Client: The target is a possible hydrolase from Gammaproteobacteria: MIQLQKATDGKYRQQISIRTHHIYADVSQALGGEDSAPSPHDLFDTSLMSCTAITLTMFAQRRGMPLESINVQLTRDDSQEKQGDYGLSMALDFVGPLTDEQRQQLFAIVEKCPIHKLMSHGRIQIRTQLKG

The starting minibinder is: GKTKAEKIEEEAEDVADEETVELQAYYAMTGRPADFDEVVDEVIKAAKKKFPNVEFDAEELKEKVKDLDDDDWNKLSDLAQEYIAKKLLQ

The predicted pose of the binder on its target:
């Protein structure tokens, strides 16, 4: 179970507990917040970045590829979000003494991560209750 | 050049490894305990989709993996590769 409540400090700052982990979310200064933590959109986008990097790490380990690390940069285009269009662009940098074939094999499985599949092809059902 | 048999073995390796890592990532990220029967079903489904004229039997592969430790993803993928390649080379 994941639990959220307002943090004891800040205007919009939220404290989130995930098992034994604690993270925060906030609102940017441009939107009247304090920018003390990532925004909800940042958390959404970073879920894809981390899923991609972890999945590629698992694949490289399975095939014995000399992958040392993966650098991921993401840009968001939310300019048409109200019309239902949300664009994410990832640039991947595979660090290590990899052959061109190994780089192509890693890139070919980028879309295999579970979050990528959910965001691009998933059906998400959301149920909300008001607790009395 | 690669021979026909070498191409078939590479295709079997790709199908097995790609589906195995996809399911491994799924179990790792959701925290669910691994279910190798489910993994076999998905690997066979992908193989049937890629090679629709070849007959695959998920129960044959499940029998081969039934005694694996539930974290032995490498051995699961190796057995899946061997099974798929055998069917493609018949």
């Amino acid at each position: 179970m994941i639990q959220l409540q307002k943090a004891t400090d800040g205007k919009y700052r939220q404290q989130i507990s995930i098992r034994t982990h604690h993270i925060y979310a906030d609102v940017s200064q441009a939107l009247g917040g304090e920018d003390s933590a990532p925004s909800p959109h940042d958390l959404f986008d970073t879920s894809l970045m981390s899923c991609t990097a972890i999945t590629l790490t698992m694949f490289a380990q399975r095939r014995g590829m000399p992958l040392e690390s993966i650098n991921v940069q993401l840009t968001r285009d939310d300019s048409q979000e109200k019309q239902g269009d949300y664009g994410l662009s990832m640039a991947l940098d595979f660090v290590g003494p990899l052959t061109d074939e190994q780089r192509q094999q890693l890139f070919a499985i980028v879309e295999k991560c579970p979050i990528h599949k959910l965001m691009s092809h998933g059906r998400i059902q959301i149920r909300t209750q008001l607790k009395g | 050049g690669k021979t026909k048999a070498e191409k078939i073995e590479e295709e079997a390796e790709d199908v097995a490894d790609e589906e195995t890592v996809e399911l491994q990532a799924y179990y790792a990220m959701t925290g669910r305990p691994a279910d190798f029967d489910e993994v076999v079903d998905e690997v066979i489904k992908a193989a049937k989709k890629k090679f629709p004229n070849v007959e695959f039997d998920a129960e044959e592969l499940k029998e081969k993996v039934k005694d694996l430790d539930d974290d032995d993803w490498n051995k699961l993928s190796d057995l899946a590769q061997e099974y798929i390649a055998k069917k493609l080379l018949q």

How does it sit?

Consultant: Every structure and binding outcome here comes from computer prediction, not measurement. The binder's first helix lays Val21, Gln24, Ala25 and Met29 across a largely nonpolar target patch including Met58, Phe59 and Pro114. Binder Asp14 and Asp17 pair with target Arg63, and binder Glu19 and Glu22 with target Lys112. Target Arg62 meets binder Asp17 and, from the fourth helix, Asn74, Ser77 and Asp78. This design is our first reference.

Client: How does glutamine in place of Asp17 affect the bound state?

Consultant: It is predicted to be essentially unaltered, so the reference stays. Neutral glutamine gives up salt bridges to target Arg62 and Arg63 and rests against Phe59 and Arg63. Target Arg62 trades its bonds with binder Ser77 and Asp78 for hydrogen bonds with Thr20 and Gln24, which may compensate.

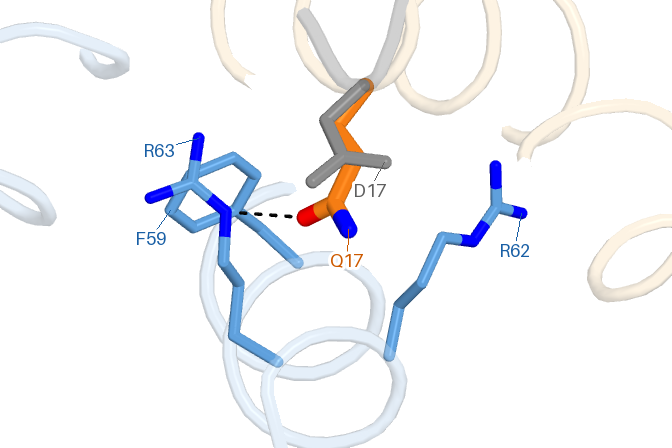
Glutamine (orange) in place of Asp17 (gray), with target Phe59, Arg62 and Arg63 (blue). Only one of the repeated predictions is pictured each time, with dashes for its possible hydrogen bonds; the text goes by what most predictions agree on, which may be fewer bonds.

Client: Any binding penalty from glutamine in place of Asp14, tryptophan in place of Glu22 and valine in place of Met29?

Consultant: Yes, a predicted penalty, and no reliable pose. In the reference, the two acids pair with target Arg63, Lys112 and Lys117, while methionine reaches target Cys51, Ile54 and Pro114. Losing charge and reach could both matter.

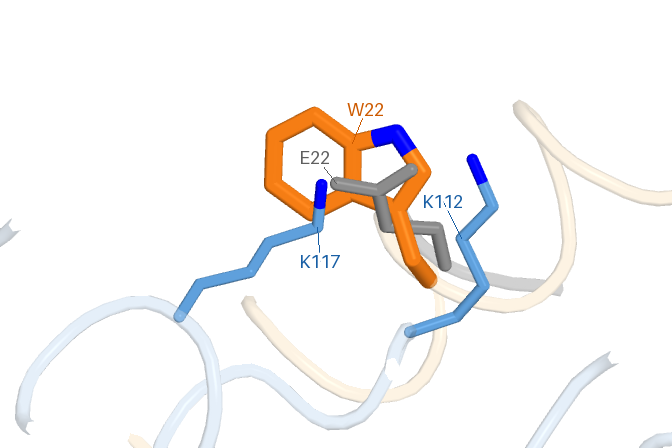
Tryptophan in place of Glu22, with target Lys112 and Lys117.

Client: Say we put asparagine in place of Tyr27. Gain, loss, or no real change in binding?

Consultant: A predicted gain, and this variant becomes the reference. Neither the aromatic ring nor the small amide keeps contact with the target from this first-helix position, so the contacts leave the gain unexplained.

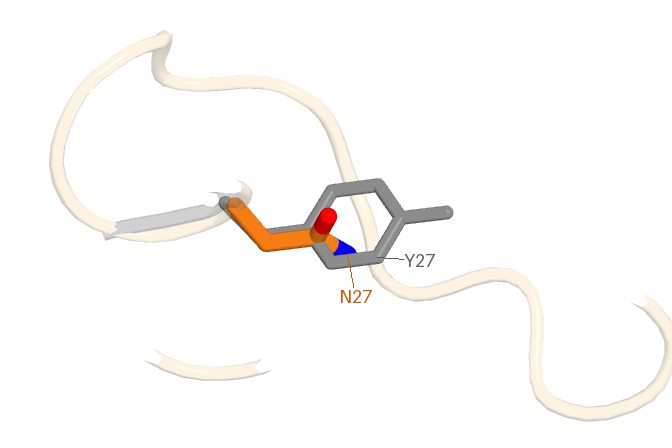
Asparagine in place of Tyr27, with no target residue near enough to show.

Client: Would glutamate in place of Asp17 be a step backward?

Consultant: Yes, predicted binding worsens greatly. Aspartate pairs with target Arg62 and Arg63, whereas the glutamate variant has no dependable placement. Equally long glutamine is tolerated in the starting design, so length alone seems insufficient; perhaps a charge here must be precisely positioned.

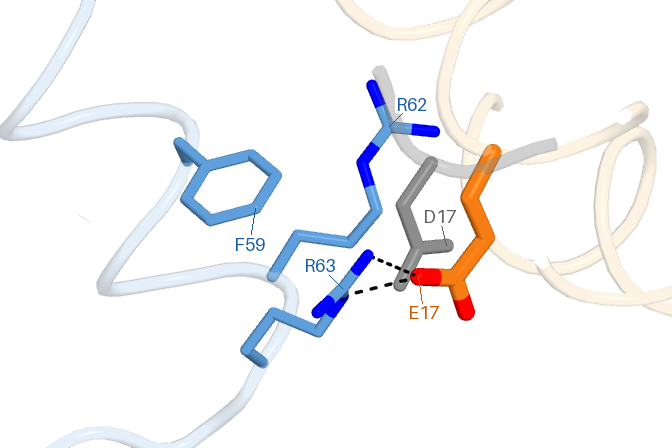
Glutamate in place of Asp17, with target Phe59, Arg62 and Arg63.

Client: Which way does binding move with glutamine in place of Leu23, alanine in place of Val65 and valine in place of Gln81?

Consultant: Upward: modelled binding improves, and all three join the reference. Binder positions 23 and 65 have no lasting target contact, and 81 only grazes target Arg62, before and after. Binder Glu13 also stops resting against target Arg63. None of this accounts for the improvement.

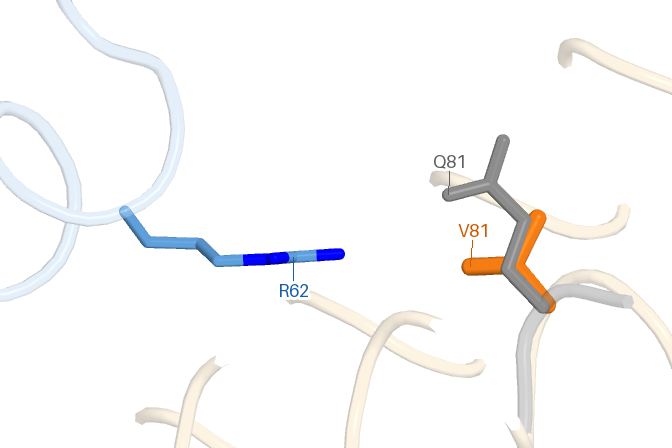
Valine in place of Gln81, with target Arg62.

Client: Would tryptophan in place of Tyr26, aspartate in place of Asn74 and tyrosine in place of Ser77 leave binding unaffected?

Consultant: No, it is expected to drop sharply, with the pose uncertain. In the reference, Tyr26 lies against target Pro114, while binder Asn74 and Ser77 hydrogen-bond with target Arg62. A large ring replacing serine might crowd that arginine.

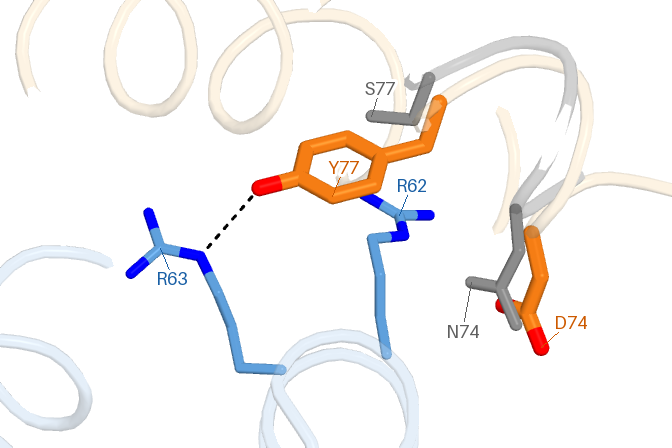
Tyrosine in place of Ser77 and aspartate in place of Asn74, with target Arg62 and Arg63.

Client: What happens to the bound state with glutamate in place of Asp41, isoleucine in place of Ala65 and tyrosine in place of Ser77?

Consultant: It is predicted to be strongly destabilised, with no trustworthy pose. Of the replaced residues, only Ser77 steadily touches the target, at Arg62. Tyrosine there is shared with the previous variant, making it the likeliest cause, though neither variant isolates it.

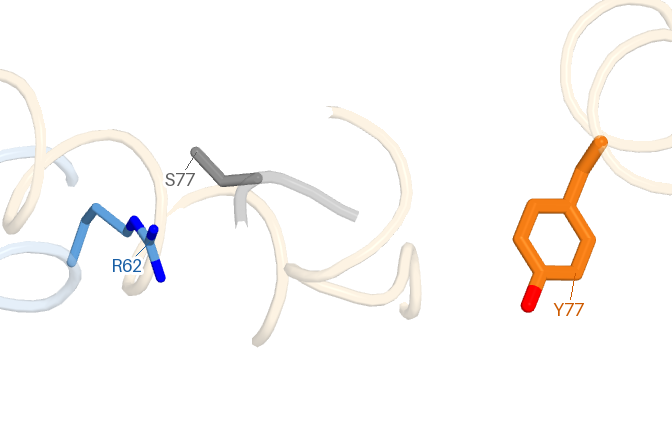
Tyrosine in place of Ser77, overlaid on the reference pose beside target Arg62.

Client: Any penalty from glutamate in place of Pro33, asparagine in place of Asp70 and alanine in place of Ser77?

Consultant: None; it's a predicted bonus, and the reference takes all three. The two loop positions make no sustained target contact. Alanine loses serine's hydrogen bond but still nestles against target Arg62, suggesting that smallness matters more than the hydroxyl. The credit cannot be apportioned.

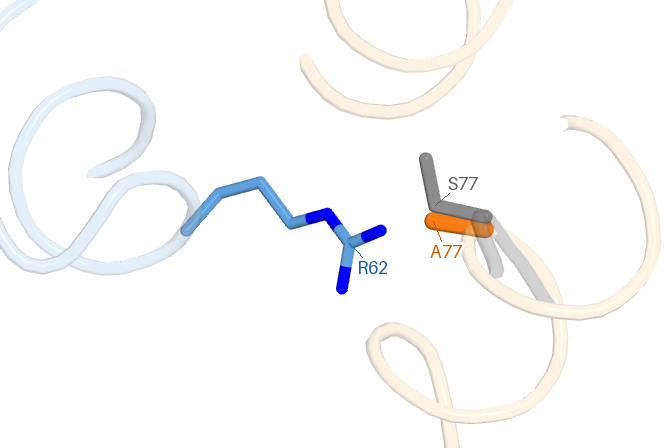
Alanine in place of Ser77, with target Arg62.

Client: Suppose we put leucine in place of Gln24, glutamine in place of Ala77 and tyrosine in place of Asp78. Gain, loss, or neither?

Consultant: A large computed loss, without a credible pose. The reference's Gln24 leans on target Met58, and its Ala77 and Asp78 meet target Arg62. Removing the aspartate's salt bridge while adding bulk beside that arginine is a plausible cause.

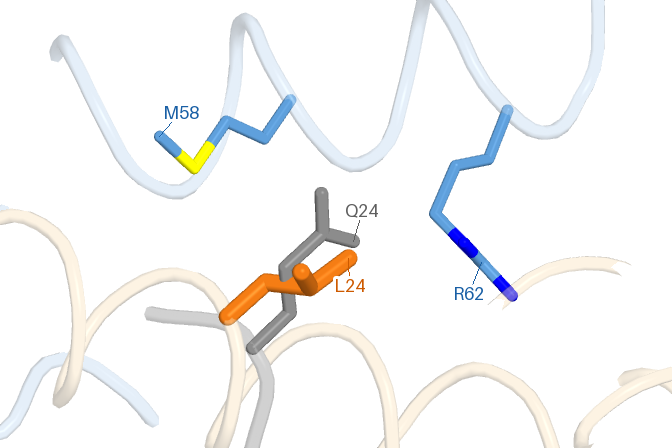
Leucine in place of Gln24, with target Met58 and Arg62.

Client: Would tryptophan in place of Tyr26, alone, be a step backward?

Consultant: No, the prediction is more like standing still, and the reference stays. Tyrosine now only brushes target Pro114; the broader tryptophan settles against it without evident benefit. This points to binder positions 74 and 77 as the trouble in the earlier variant containing it.

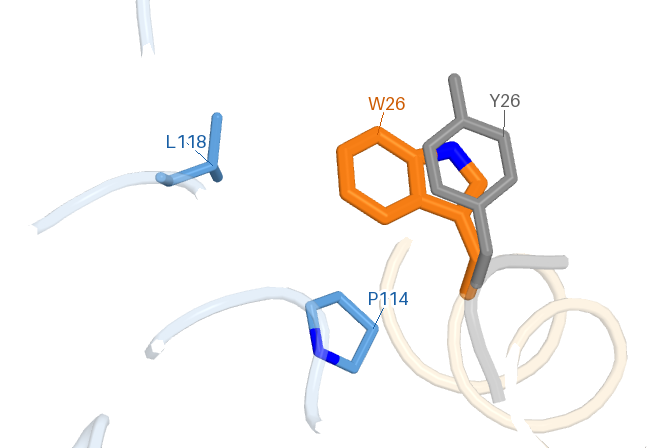
Tryptophan in place of Tyr26, with target Pro114 and Leu118.

Client: For methionine in place of Glu22, what is the direction of any change?

Consultant: There is no directional change in predicted binding, so glutamate stays. Salt bridges to target Lys112 and Lys117 give way to packing against Thr55, Ile109 and Lys112. That packing, plus a new bridge from binder Glu18 to target Lys112, may offset the loss.

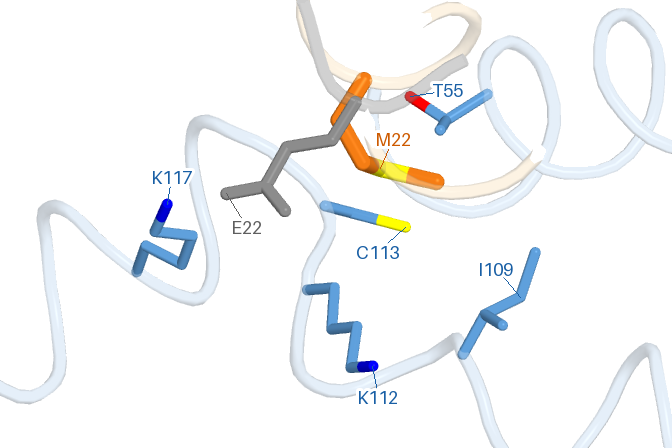
Methionine in place of Glu22, with target Thr55, Ile109, Lys112 and Lys117.

Client: Is binding unaffected by lysine in place of Glu11, tryptophan in place of Tyr26, serine in place of Met29 and asparagine in place of Asp37?

Consultant: No, it is predicted to rise, and all four enter the reference. Tryptophan again lies against target Pro114. Serine gives up methionine's packing against target Cys51, Ile54 and Pro114, merely skimming Pro114 and Ile115. Binder positions 11 and 37 hold no steady contact. Since tryptophan alone changes little, the gain probably needs its companions, perhaps through extra room or reduced negative charge.

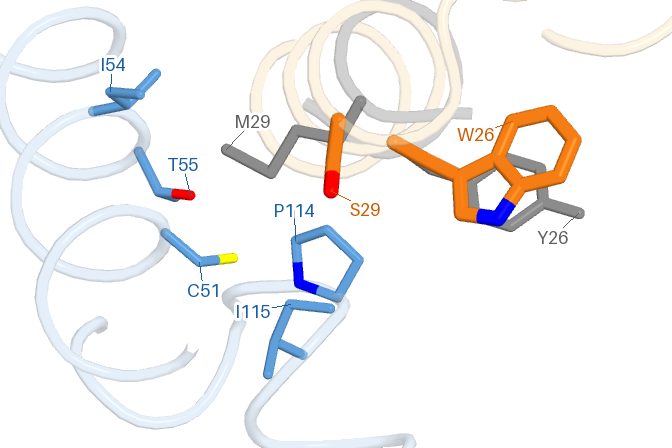
Serine in place of Met29 and tryptophan in place of Tyr26, with target Cys51, Ile54, Pro114 and Ile115.

Client: How does the bound state respond to aspartate in place of Glu18, arginine in place of Val21 and tyrosine in place of Glu22?

Consultant: It is heavily destabilised in the prediction, leaving the pose unresolved. In the reference, Glu18 touches target Ile109, Glu22 pairs with target Lys117, and Val21 fits against target Met58, Phe59 and Arg62. A long, positive arginine probably suits that last, partly greasy spot poorly.

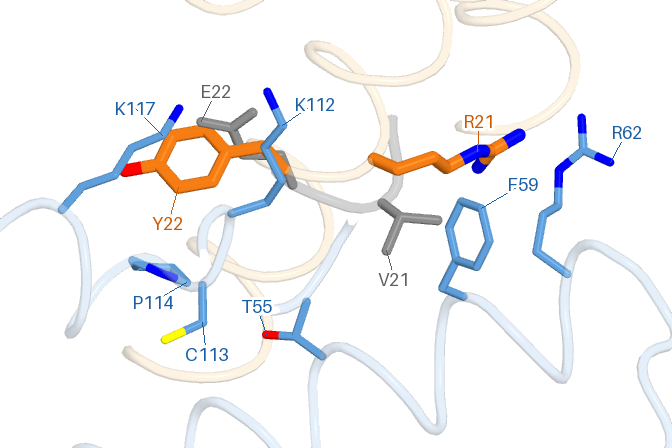
Arginine in place of Val21 and tyrosine in place of Glu22, with target Phe59, Arg62, Lys112 and Lys117.

Client: Any penalty from leucine in place of both Asp17 and Val21, and glutamate in place of both Gln24 and Asp78?

Consultant: Yes, a heavy predicted penalty, with no convincing placement. Leucine cannot reproduce Asp17's salt bridges to target Arg62 and Arg63. The other substitutions alter shape or charge beside target Met58, Phe59 and Arg62, so any could contribute.

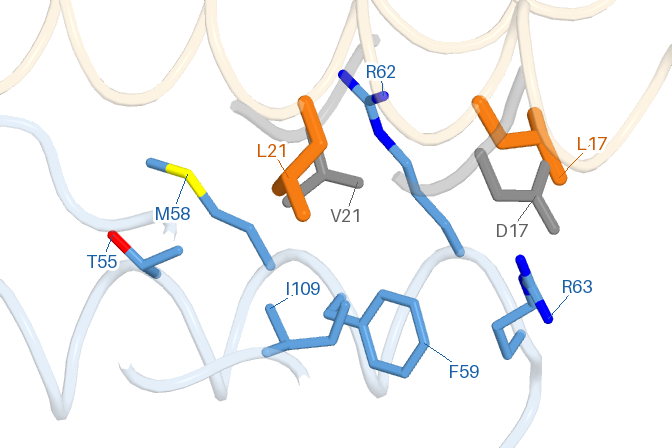
Leucine in place of Val21 and Asp17, with target Met58, Phe59, Arg62 and Arg63.

Client: Take aspartate in place of Glu13, arginine in place of Glu22 and proline in place of Val81. Gain, loss, or no real change?

Consultant: A steep modelled loss, and the pose is uncertain. The reference's Glu13 has a backbone hydrogen bond with target Arg63, and its Glu22 pairs with target Lys117. Arginine could repel that lysine, while proline could distort the fourth helix near target Arg62.

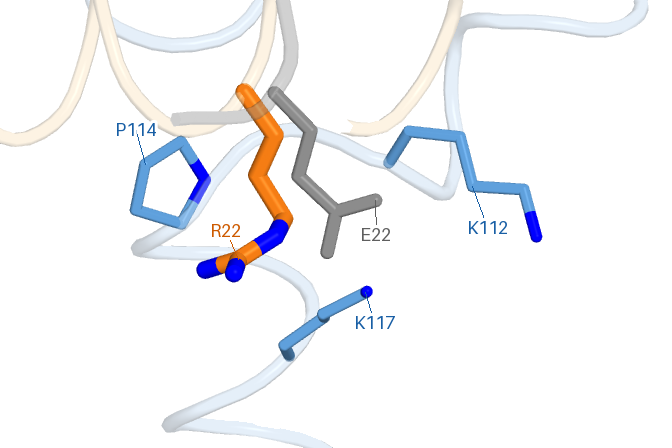
Arginine in place of Glu22, with target Lys112, Pro114 and Lys117.

Client: Would serine in place of Asp14, with leucine in place of both Asn74 and Ala77, be a step backward?

Consultant: Yes, expected binding worsens severely, with no reliable pose. Serine cannot keep the salt bridge to target Arg63. The leucines remove asparagine's hydrogen-bonding amide and add bulk around target Arg62, so both arginines probably lose support.

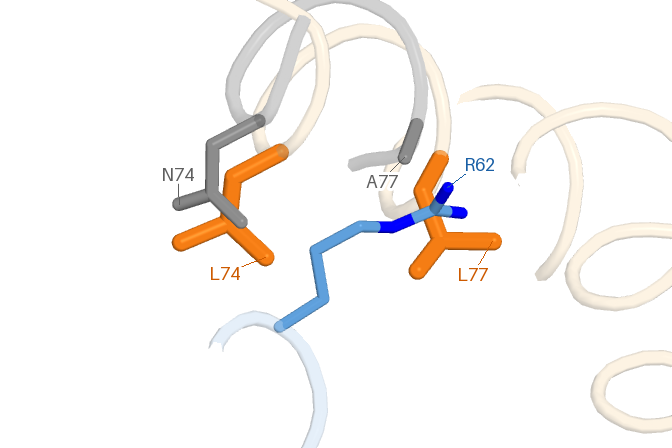
Leucine in place of Asn74 and Ala77, with target Arg62.

Client: Which way does binding go with arginine in place of Glu13, aspartate in place of Asn74 and glutamine in place of Val81?

Consultant: Downward: predicted binding deteriorates. Aspartate gains a salt bridge to target Arg62, but binder position 13 loses its backbone hydrogen bond with target Arg63, and 81 loses its faint touch on target Arg62. Repulsion between the new arginine and target Arg63 may outweigh the added bridge.

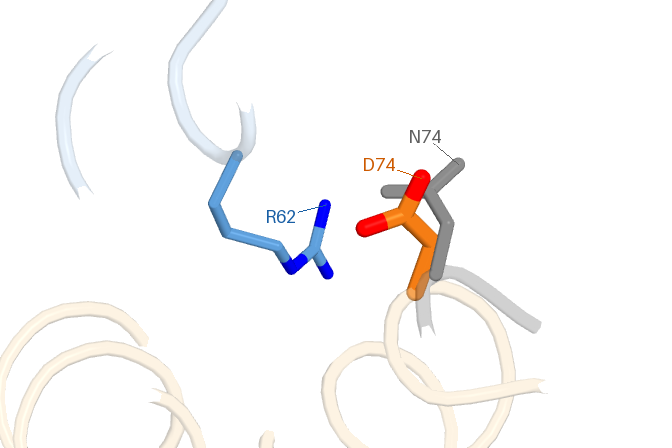
Aspartate in place of Asn74, with target Arg62.

Client: Which design comes out best overall?

Consultant: The current reference, predicted to bind far better than the start, with a confidently modelled interface. It carries Lys11, Gln23, Trp26, Asn27, Ser29, Glu33, Asn37, Ala65, Asn70, Ala77 and Val81: GKTKAEKIEEKAEDVADEETVEQQAWNASTGREADFNEVVDEVIKAAKKKFPNVEFDAEELKEKAKDLDNDDWNKLADLAVEYIAKKLLQ

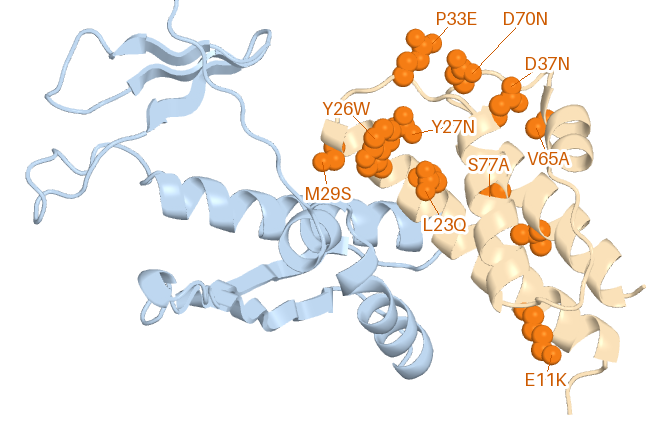
The final complex, with the target pale blue, the binder pale orange and side chains changed from the start as orange spheres.

Client: What does this target want from a binder?

Consultant: The predictions favor acidic and polar partners around target Arg62 and Arg63: aspartates at binder positions 14, 17 and 78, asparagine at 74, and something small at 77. They favor compact Val21 and Ala25, with Gln24, against target Thr55, Met58 and Phe59, and an aromatic residue at 26 beside target Pro114. Binder Glu18 covers target Ile109, and Glu22 pairs with target Lys117. Some charges are negotiable, since glutamine at 17 and methionine at 22 are each tolerated, and substitutions without direct contact can help.

They disfavor glutamate at 17 and every variant with a bulky residue at 77. That second warning rests on combined substitutions, as do the weaker ones against positive charge at 13, 21 or 22 and proline in the fourth helix.